The target is a bacterial thioesterase: MSYADTDPAGILYYATWFPRMEALQTEWLLLNGFRQDTLLERFGWWTVSRATHCDYLQAARLFEEITIELRVGEIGNCSVRFDFQMWRRSDQTLVATASNWLVTVSPDQKAIRLPEVFLTFLESGAAQ

The starting binder is a nanobody, numbered sequentially along its chain: QVQLVESGGGLVQAGGSLRLSCAASGFTVSNNIMGWYRQAPGKQRELVAAIDAFGSTDYGDSVKGRFTISRGNAKNTVYLQMNSLSVEDTAVYYCARSNAFVTELPFRLEFDYWGQGTQVTVSS

Predicted starting complex, target first:
Amino acid sequence: MSYADTDPAGILYYATWFPRMEALQTEWLLLNGFRQDTLLERFGWWTVSRATHCDYLQAARLFEEITIELRVGEIGNCSVRFDFQMWRRSDQTLVATASNWLVTVSPDQKAIRLPEVFLTFLESGAAQ
Amino acid sequence: QVQLVESGGGLVQAGGSLRLSCAASGFTVSNNIMGWYRQAPGKQRELVAAIDAFGSTDYGDSVKGRFTISRGNAKNTVYLQMNSLSVEDTAVYYCARSNAFVTELPFRLEFDYWGQGTQVTVSS
């Protein structure tokens, strides 16, 4: 039984955000030279998701059009937090926020300091 | 340091054209939502045009069909082509950056950095 089959309204809405958030993050990284499935070959490192948090502020109905905004949040030594805001298009209500922590790892799966090429990209995108 | 430097403003006759440039440093234009805003004396700042990292664009209603936003990624520069200018287009034009990446443009966006502006004056 999938979580979508149980229909507690908040849980159904929560499940729909993660694939959209992941897709947006993946597209952003790809556009900026960090295609996730080629990082190891091109750079000798890759990224893994460490933690995801989501706050559901308003109910969202199935089929409502949602705009997702992605921003660089906190940049740590070996990690970066990506921050998401989900906005209902019809009335521009903030319906959810979320964060996803991404950690850079070596081929032996140890956390490493953010590589300079990645850090430079992240810093160019961070709020001033 | 993030910097935005607008140029290309000036005096132009009604019906004429002007191209504004916004040179960016300290970040990559193609990674960011970029926008042009304008403010006439005594009026509130209004959106003119925006472009996202996918190349999707949006325009203020009063400039649709006359203005075109574009970018030159090799020069890290955003452009605003302004055609069929009228006196109502007289304003200071500002380049702006948002640090957001979005599924759609434009939406309620916070812009975190602004240029100093360039004056466009349209004479009859």
């Amino acid at each position: 039984m999938s979580y979508a089959d149980t229909d507690p309204a908040g849980i159904l809405y929560y499940a729909t955000w993660f694939p959209r958030m992941e897709a947006l993050q993946t597209e952003w990284l790809l556009l900026n030279g960090f295609r996730q499935d080629t990082l190891l070959e091109r750079f000798g490192w890759w990224t893994v998701s460490r933690a995801t948090h989501c706050d559901y502020l308003q109910a969202a109905r199935l089929f409502e059009e949602i705009t997702i905004e992605l921003r660089v949040g906190e940049i740590g030594n070996c990690s970066v937090r990506f921050d998401f805001q989900m906005w209902r298009r019809s009335d521009q209500t903030l319906v959810a926020t979320a964060s996803n922590w991404l950690v850079t790892v070596s081929p032996d799966q140890k956390a490493i300091r953010l590589p300079e090429v990645f850090l430079t990209f992240l810093e160019s995108g961070a709020a001033q | 340091q993030v910097q935005l430097v607008e140029s290309g403003g000036g005096l132009v006759q009604a019906g004429g054209s002007l191209r504004l440039s916004c040179a960016a440093s300290g970040f990559t234009v193609s990674n960011n939502i970029m926008g042009w805003y304008r403010q006439a004396p005594g009026k509130q700042r209004e959106l003119v045009a925006a472009i996202d990292a996918f190349g999707s664009t949006d325009y203020g209603d009063s400039v649709k069909g006359r203005f075109t936003i574009s970018r030159g990624n090799a020069k890290n520069t955003v452009y605003l082509q302004m055609n069929s200018l009228s006196v109502e287009d007289t304003a200071v034009y500002y380049c702006a950056r948002s640090n957001a990446f979005v599924t759609e443009l434009p939406f309620r966006l916070e812009f975190d950095y602004w240029g100093q502006g360039t004056q466009v004056t349209v004479s009859s």

All structures and binding changes here are computed predictions, not measurements.

## Mutant 1: E104V

E104V is worth a look, because it is predicted to impair binding. In the starting design, Glu104 in the binder's CDR3 loop lies against target Arg89 and forms a salt bridge with it, although it also sits near the like charge of target Glu65. The valine mutant cannot be placed reliably on the target. The salt bridge probably outweighs that repulsion, and the starting sequence remains the working design.

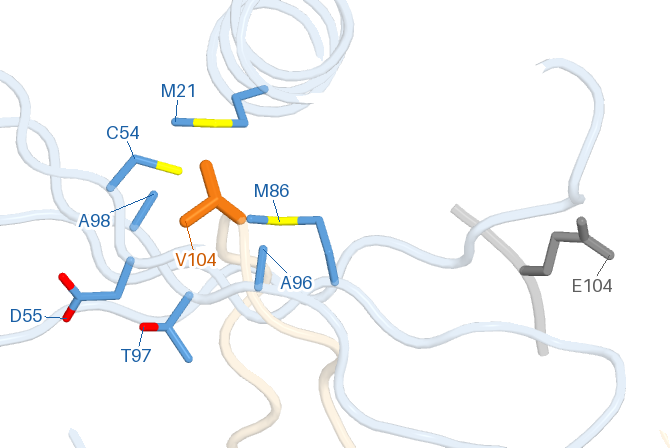
E104V laid onto the earlier pose, with the old side chain gray, the new one orange and target residues, including Met21, Cys54, Asp55 and Met86, blue. The close-ups each come from a single predicted structure, whose polar contacts are dashed; some don't hold up in repeat predictions, and the text doesn't count them.

## Mutant 2: T103E

The predicted binding change for T103E is a decrease. Thr103 in CDR3 touches target Leu24 and Ile68 and hydrogen-bonds to the Ile68 backbone, whereas the mutant has no dependable docked structure. A long, charged side chain plausibly fits poorly beside these hydrophobic residues. Thr103 stays.

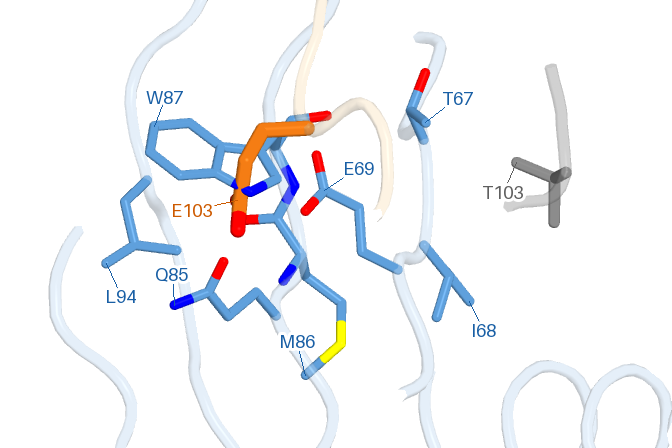
T103E laid onto the earlier pose, with target Thr67, Ile68, Glu69 and Trp87.

## Mutant 3: A100V/E104V

Computed against the working design, A100V/E104V comes out negative for binding. In CDR3, Ala100 originally rests on target Arg71 and Glu104 pairs with target Arg89. The mutant's contacts are uncertain. Since E104V is already unfavorable alone, this says little about A100V, and neither is kept.

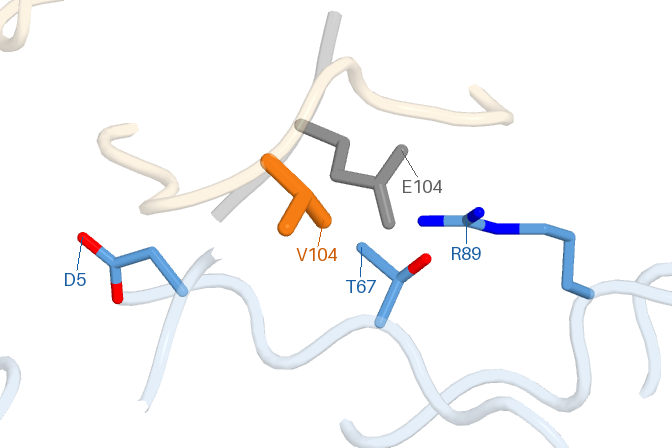
The E104V site of the double mutant, with target Asp5, Thr67 and Arg89.

## Mutant 4: A100V/L109I

A100V/L109I deserves a look, as it is expected to weaken binding. It enlarges the CDR3 side chain facing target Arg71 and reshapes Leu109, which has no consistent target contact. No trustworthy bound arrangement emerges, so the contacts cannot explain the loss or assign it to either mutation. Both are dropped.

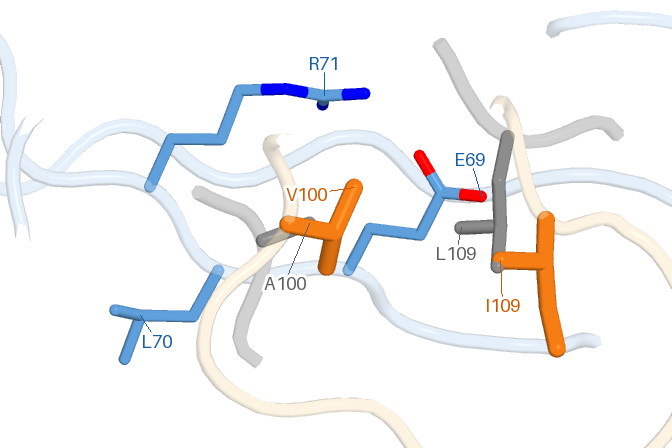
A100V/L109I, with target Glu69, Leu70 and Arg71.

## Mutant 5: V102T

For V102T, the predicted change in binding is essentially none. Val102 in CDR3 leans on target Glu69, while the similarly sized but polar threonine hydrogen-bonds to the backbone of target Ile68. Binder Glu110 gains a salt bridge to target Arg71, but binder Thr103 loses its hydrogen bonds to Ile68, and Glu104 its packing against target Arg89. The gains and losses seem to cancel, and the working design is unchanged.

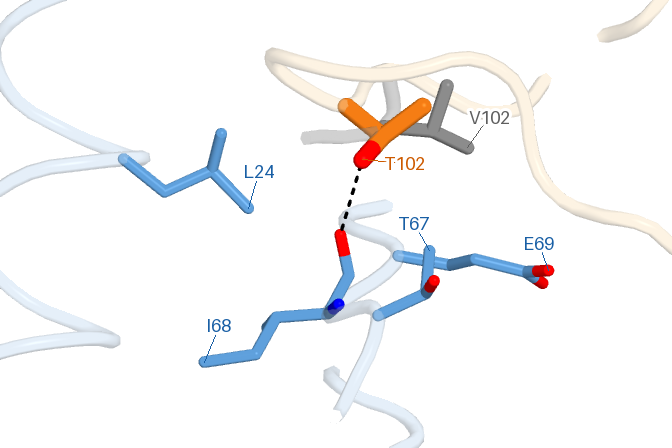
V102T, with target Leu24, Thr67, Ile68 and Glu69.

## Mutant 6: F101W

Compared with the working design, F101W computes as unfavorable for binding. Phe101 in CDR3 nestles among target Leu24, Trp28, Leu31 and Leu70, and its backbone hydrogen-bonds to that of Leu70. With tryptophan, the binder's placement becomes unreliable. The larger ring may be too bulky for this hydrophobic pocket between helix and strand, and Phe101 is retained.

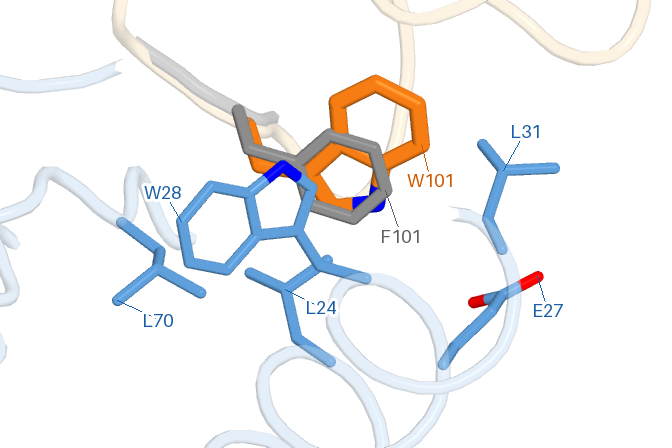
F101W, with target Leu24, Glu27, Trp28, Leu31 and Leu70.

## Mutant 7: V102E

V102E is worth examining, because it impairs modelled binding. Binder Val102 sits against target Glu69, so glutamate here would bring negative charges together. Repulsion or the extra length could be responsible, though the mutant gives no clear complex in which to check. It is discarded.

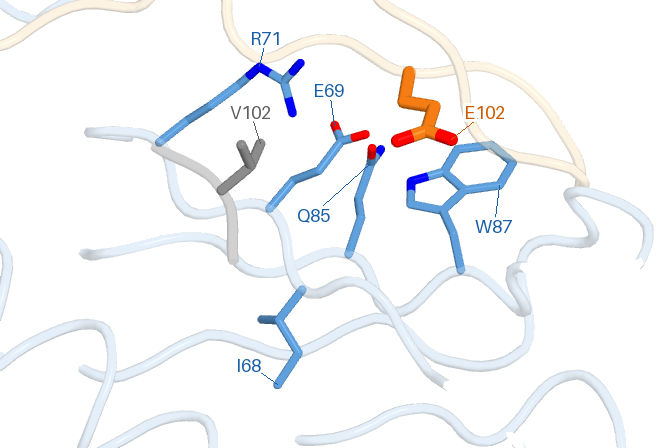
V102E laid onto the earlier pose, with target Ile68, Glu69, Arg71 and Trp87.

## Mutant 8: V102T/R108H

The computed binding change for V102T/R108H is negligible. Arg108 in CDR3 forms a salt bridge with target Glu69 and lies against target Trp87. Histidine keeps the Trp87 packing and hydrogen-bonds to both, apparently a fair substitute. Binder Thr102 again bonds to the target Ile68 backbone, while Thr103 loses its bonds there and its contact with target Leu24. The pair is not adopted.

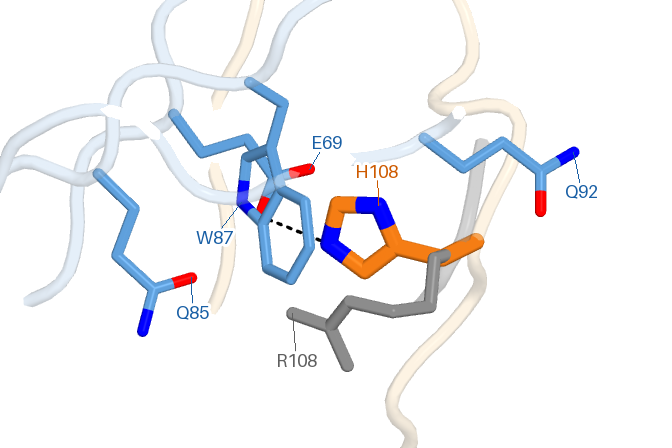
The R108H site of the double mutant, with target Glu69, Gln85, Trp87 and Gln92.

## Mutant 9: N31T

Computed against the working design, N31T is positive for binding. Asn31 in the binder's CDR1 touches and hydrogen-bonds to Asn32 on a target helix. Threonine preserves both interactions and also reaches target Leu31. Its mix of hydroxyl and methyl groups likely suits a spot where polar and hydrophobic residues adjoin. N31T joins the working design.

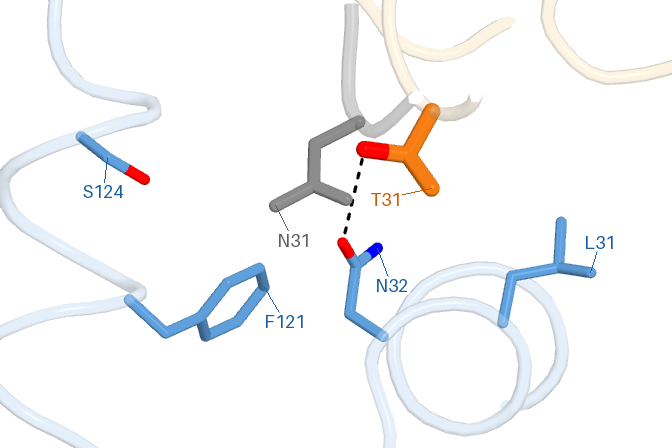
N31T, with target Leu31, Asn32, Phe121 and Ser124.

## Mutant 10: A100V/V102T

A100V/V102T merits a look, because it is predicted to improve binding. In CDR3, Val100 spans target Glu69 and Arg71, where alanine reached only Arg71. Thr102 keeps the Glu69 contact and adds a hydrogen bond to the target Ile68 backbone. Binder Asn99 lets go of Arg71, and Phe101 loses its packing against target Leu70.

A closer fit along the target strand may outweigh those losses. Neither mutation can take sole credit, since V102T alone was neutral before N31T and A100V has appeared only in pairs. Both are carried forward.

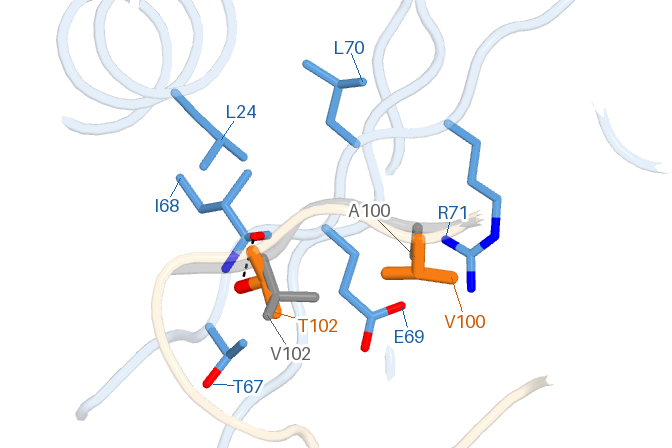
A100V/V102T, with target Leu24 and the strand from Thr67 to Arg71.

## Mutant 11: P106S

For P106S, the modelled change is a decrease in binding. Pro106 in CDR3 only grazes target Glu69, and serine just brushes Glu69 and Gln92. Binder Arg108 picks up a salt bridge to Glu69 and a hydrogen bond to Gln92, while binder Phe107 comes off Gln92. Proline's rigidity may help shape the loop, and it stays.

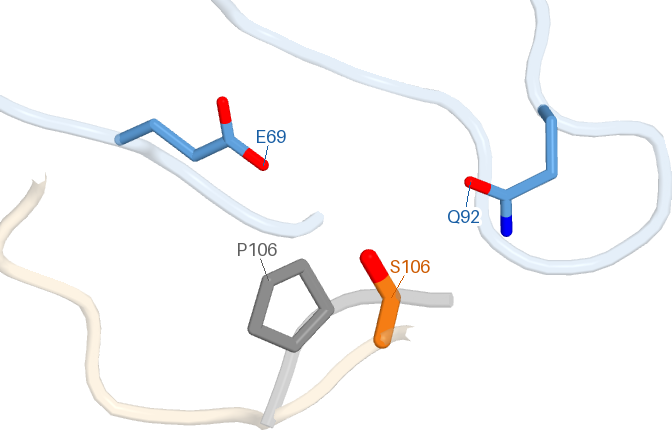
P106S, with target Glu69 and Gln92.

## Mutant 12: N32L

Set against the working design, N32L is negative for predicted binding. The binder's own Asn32, in CDR1, makes no lasting contact, and leucine only skims target Trp28. These contacts do not explain the decline. The mutation is left out.

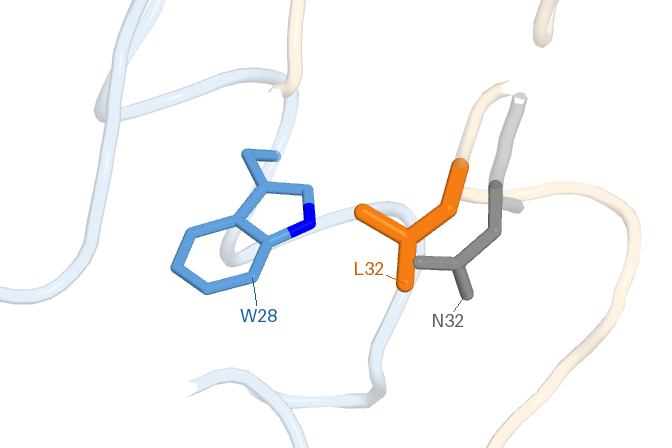
Binder mutation N32L, with target Trp28.

## Mutant 13: T102R

T102R is worth noting, because it is predicted to impair binding severely. Binder Thr102 bonds to the target Ile68 backbone and rests on Glu69, whereas the arginine mutant finds no convincing binding mode. A positive charge might seem suited to Glu69, but glutamate also fared badly here, which suggests that long, charged side chains of either sign fit poorly. Thr102 remains.

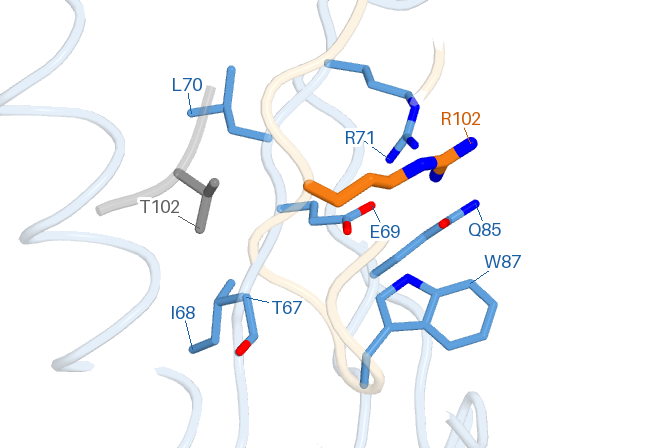
T102R laid onto the earlier pose, with target Thr67 to Arg71, Gln85 and Trp87.

## Mutant 14: Y113E

The expected binding change for Y113E is about nil. Tyr113, at the end of CDR3, lies against target Gln128 and hydrogen-bonds to it. Glutamate hardly reaches that residue, but binder Asp112 gains a bond to its backbone, perhaps compensating. The working design keeps tyrosine.

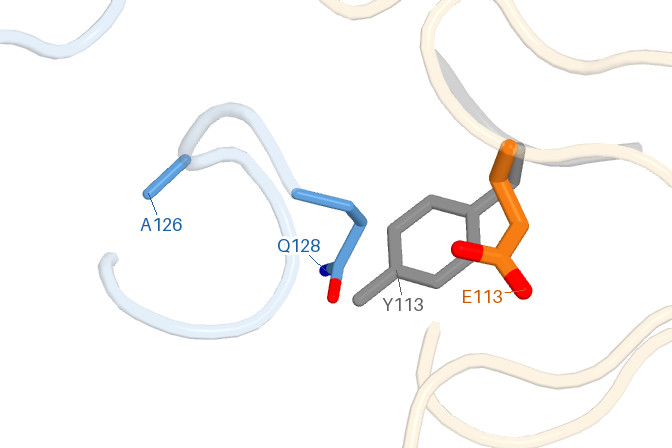
Y113E, with target Ala126 and Gln128.

## Mutant 15: D112F

Computed against the working design, D112F is unfavorable for binding. Asp112 in CDR3 lightly touches the target's tail from Ala126 to Gln128, while phenylalanine finds no steady partner. Binder Tyr113 gains a hydrogen bond to the Ala126 backbone, but binder Asn99 loses its contact with Ala127. A small polar residue probably suits this edge better, and Asp112 stays.

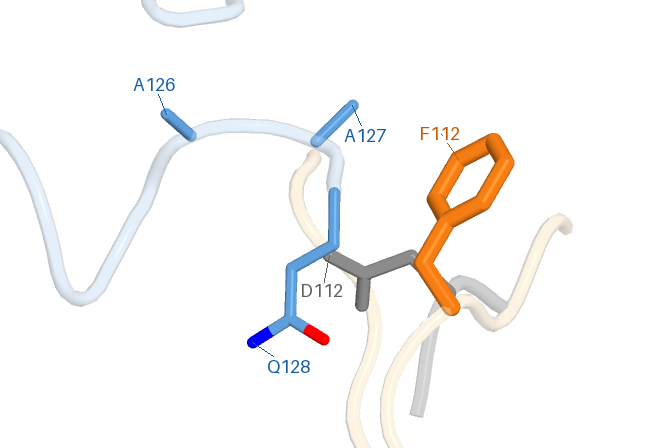
D112F, with target Ala126, Ala127 and Gln128.

## Mutant 16: F107V

F107V deserves attention, because it improves predicted binding. Phe107 in CDR3 rests on target Gln92 alone, whereas valine meets both Gln92 and Arg89, and the backbone of binder Leu105 now hydrogen-bonds to Arg89. The smaller side chain may let the loop settle closer. Farther away, binder Arg97 gains a bond to the target Ala126 backbone, and framework Val2 meets target Gln128. F107V enters the working design.

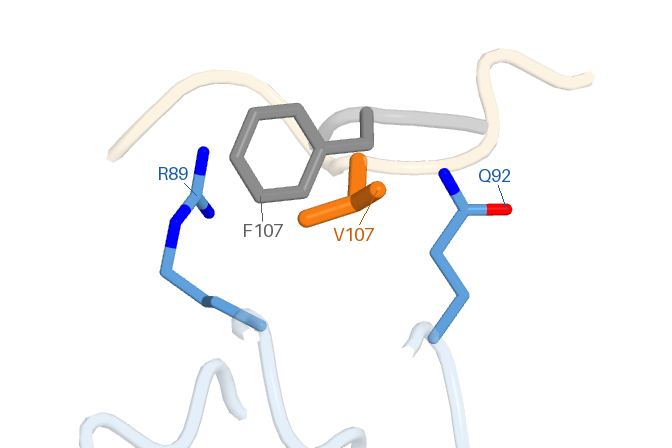
F107V, with target Arg89 and Gln92.

## Mutant 17: F101V

The predicted binding change for F101V is a large decrease. Binder Phe101 now contacts target Leu24, Glu27, Trp28 and Leu31. Valine keeps the backbone hydrogen bond to target Leu70 but packs against only Trp28 and Leu70. Among other shifts, binder Thr31 loses its contact with target Leu31 and its bond to target Asn32. Together with F101W, this suggests a pocket sized for phenylalanine, which is kept.

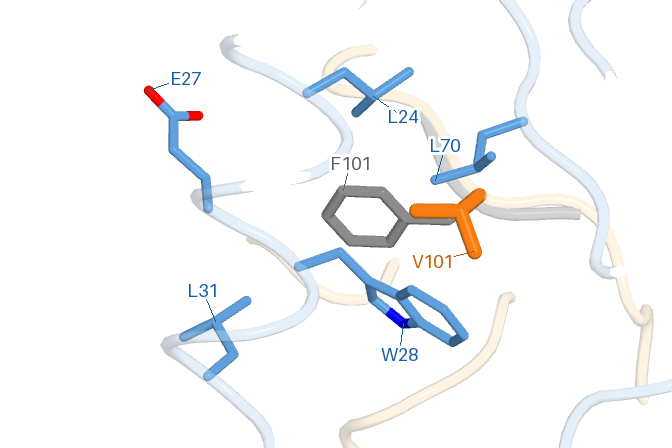
F101V, with target Leu24, Glu27, Trp28, Leu31 and Leu70.

## Mutant 18: R97A

Relative to the working design, R97A computes as strongly negative for binding. Arg97, at the base of CDR3, hydrogen-bonds to the backbone of target Ser124 and Ala126, and alanine holds no contact. Binder Val2, Asn99 and Asp112 also lose their packing on the target's tail, despite new bonds from Asn99 to target Arg71 and Ala126. Arginine likely anchors that tail by donating hydrogen bonds to carbonyls at the helix end. It is retained.

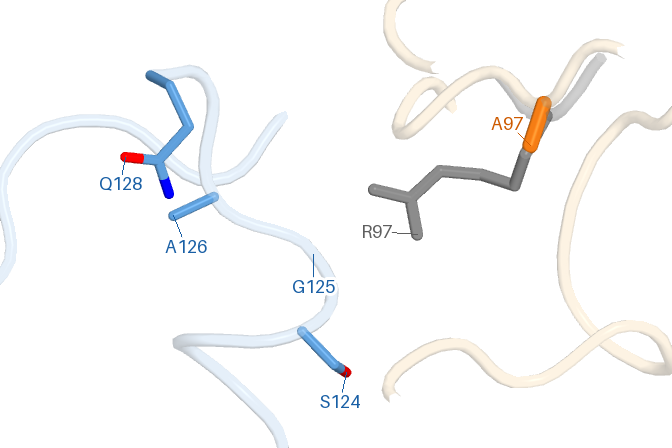
R97A, with target Ser124, Gly125, Ala126 and Gln128.

## What the target wants

The best design overall carries N31T/A100V/V102T/F107V and is predicted to bind far better than the start, with a confidently modelled interface: QVQLVESGGGLVQAGGSLRLSCAASGFTVSTNIMGWYRQAPGKQRELVAAIDAFGSTDYGDSVKGRFTISRGNAKNTVYLQMNSLSVEDTAVYYCARSNVFTTELPVRLEFDYWGQGTQVTVSS

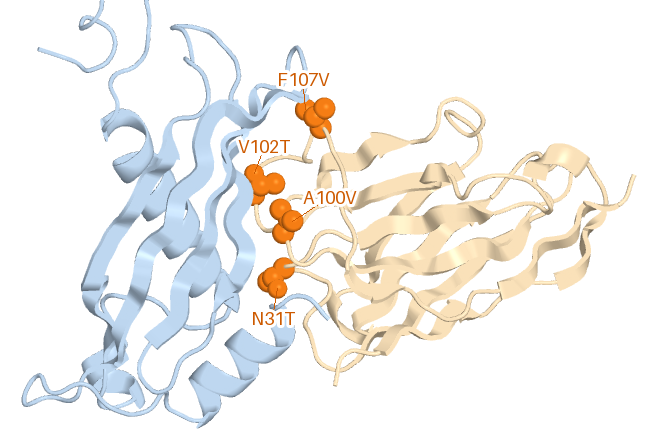
The final complex, with the target pale blue, the binder pale orange and the side chains changed by N31T/A100V/V102T/F107V as orange spheres.

The predictions favor an interface carried mainly by CDR3. Binder Phe101 fills the pocket lined by target Leu24, Trp28 and Leu31, Arg97 holds the backbone near the target's C-terminus, and Glu104 supplies a negative charge for target Arg89. Along the target strand from Ile68 to Arg71, they favor compact, beta-branched side chains, with Val100 and Thr102 taken together and Thr103 preserved. Threonine at binder position 31 and valine at 107 each add packing, while Pro106, Asp112 and the binder's Asn32 are preferred to the replacements tried. Position 113 appears more tolerant, as does 108, although it was changed only alongside V102T.

The predictions argue against enlarging or shrinking Phe101, truncating Arg97, removing the charge at 104, or putting long, charged side chains at 102 or 103, even where an opposite charge on the target looks inviting.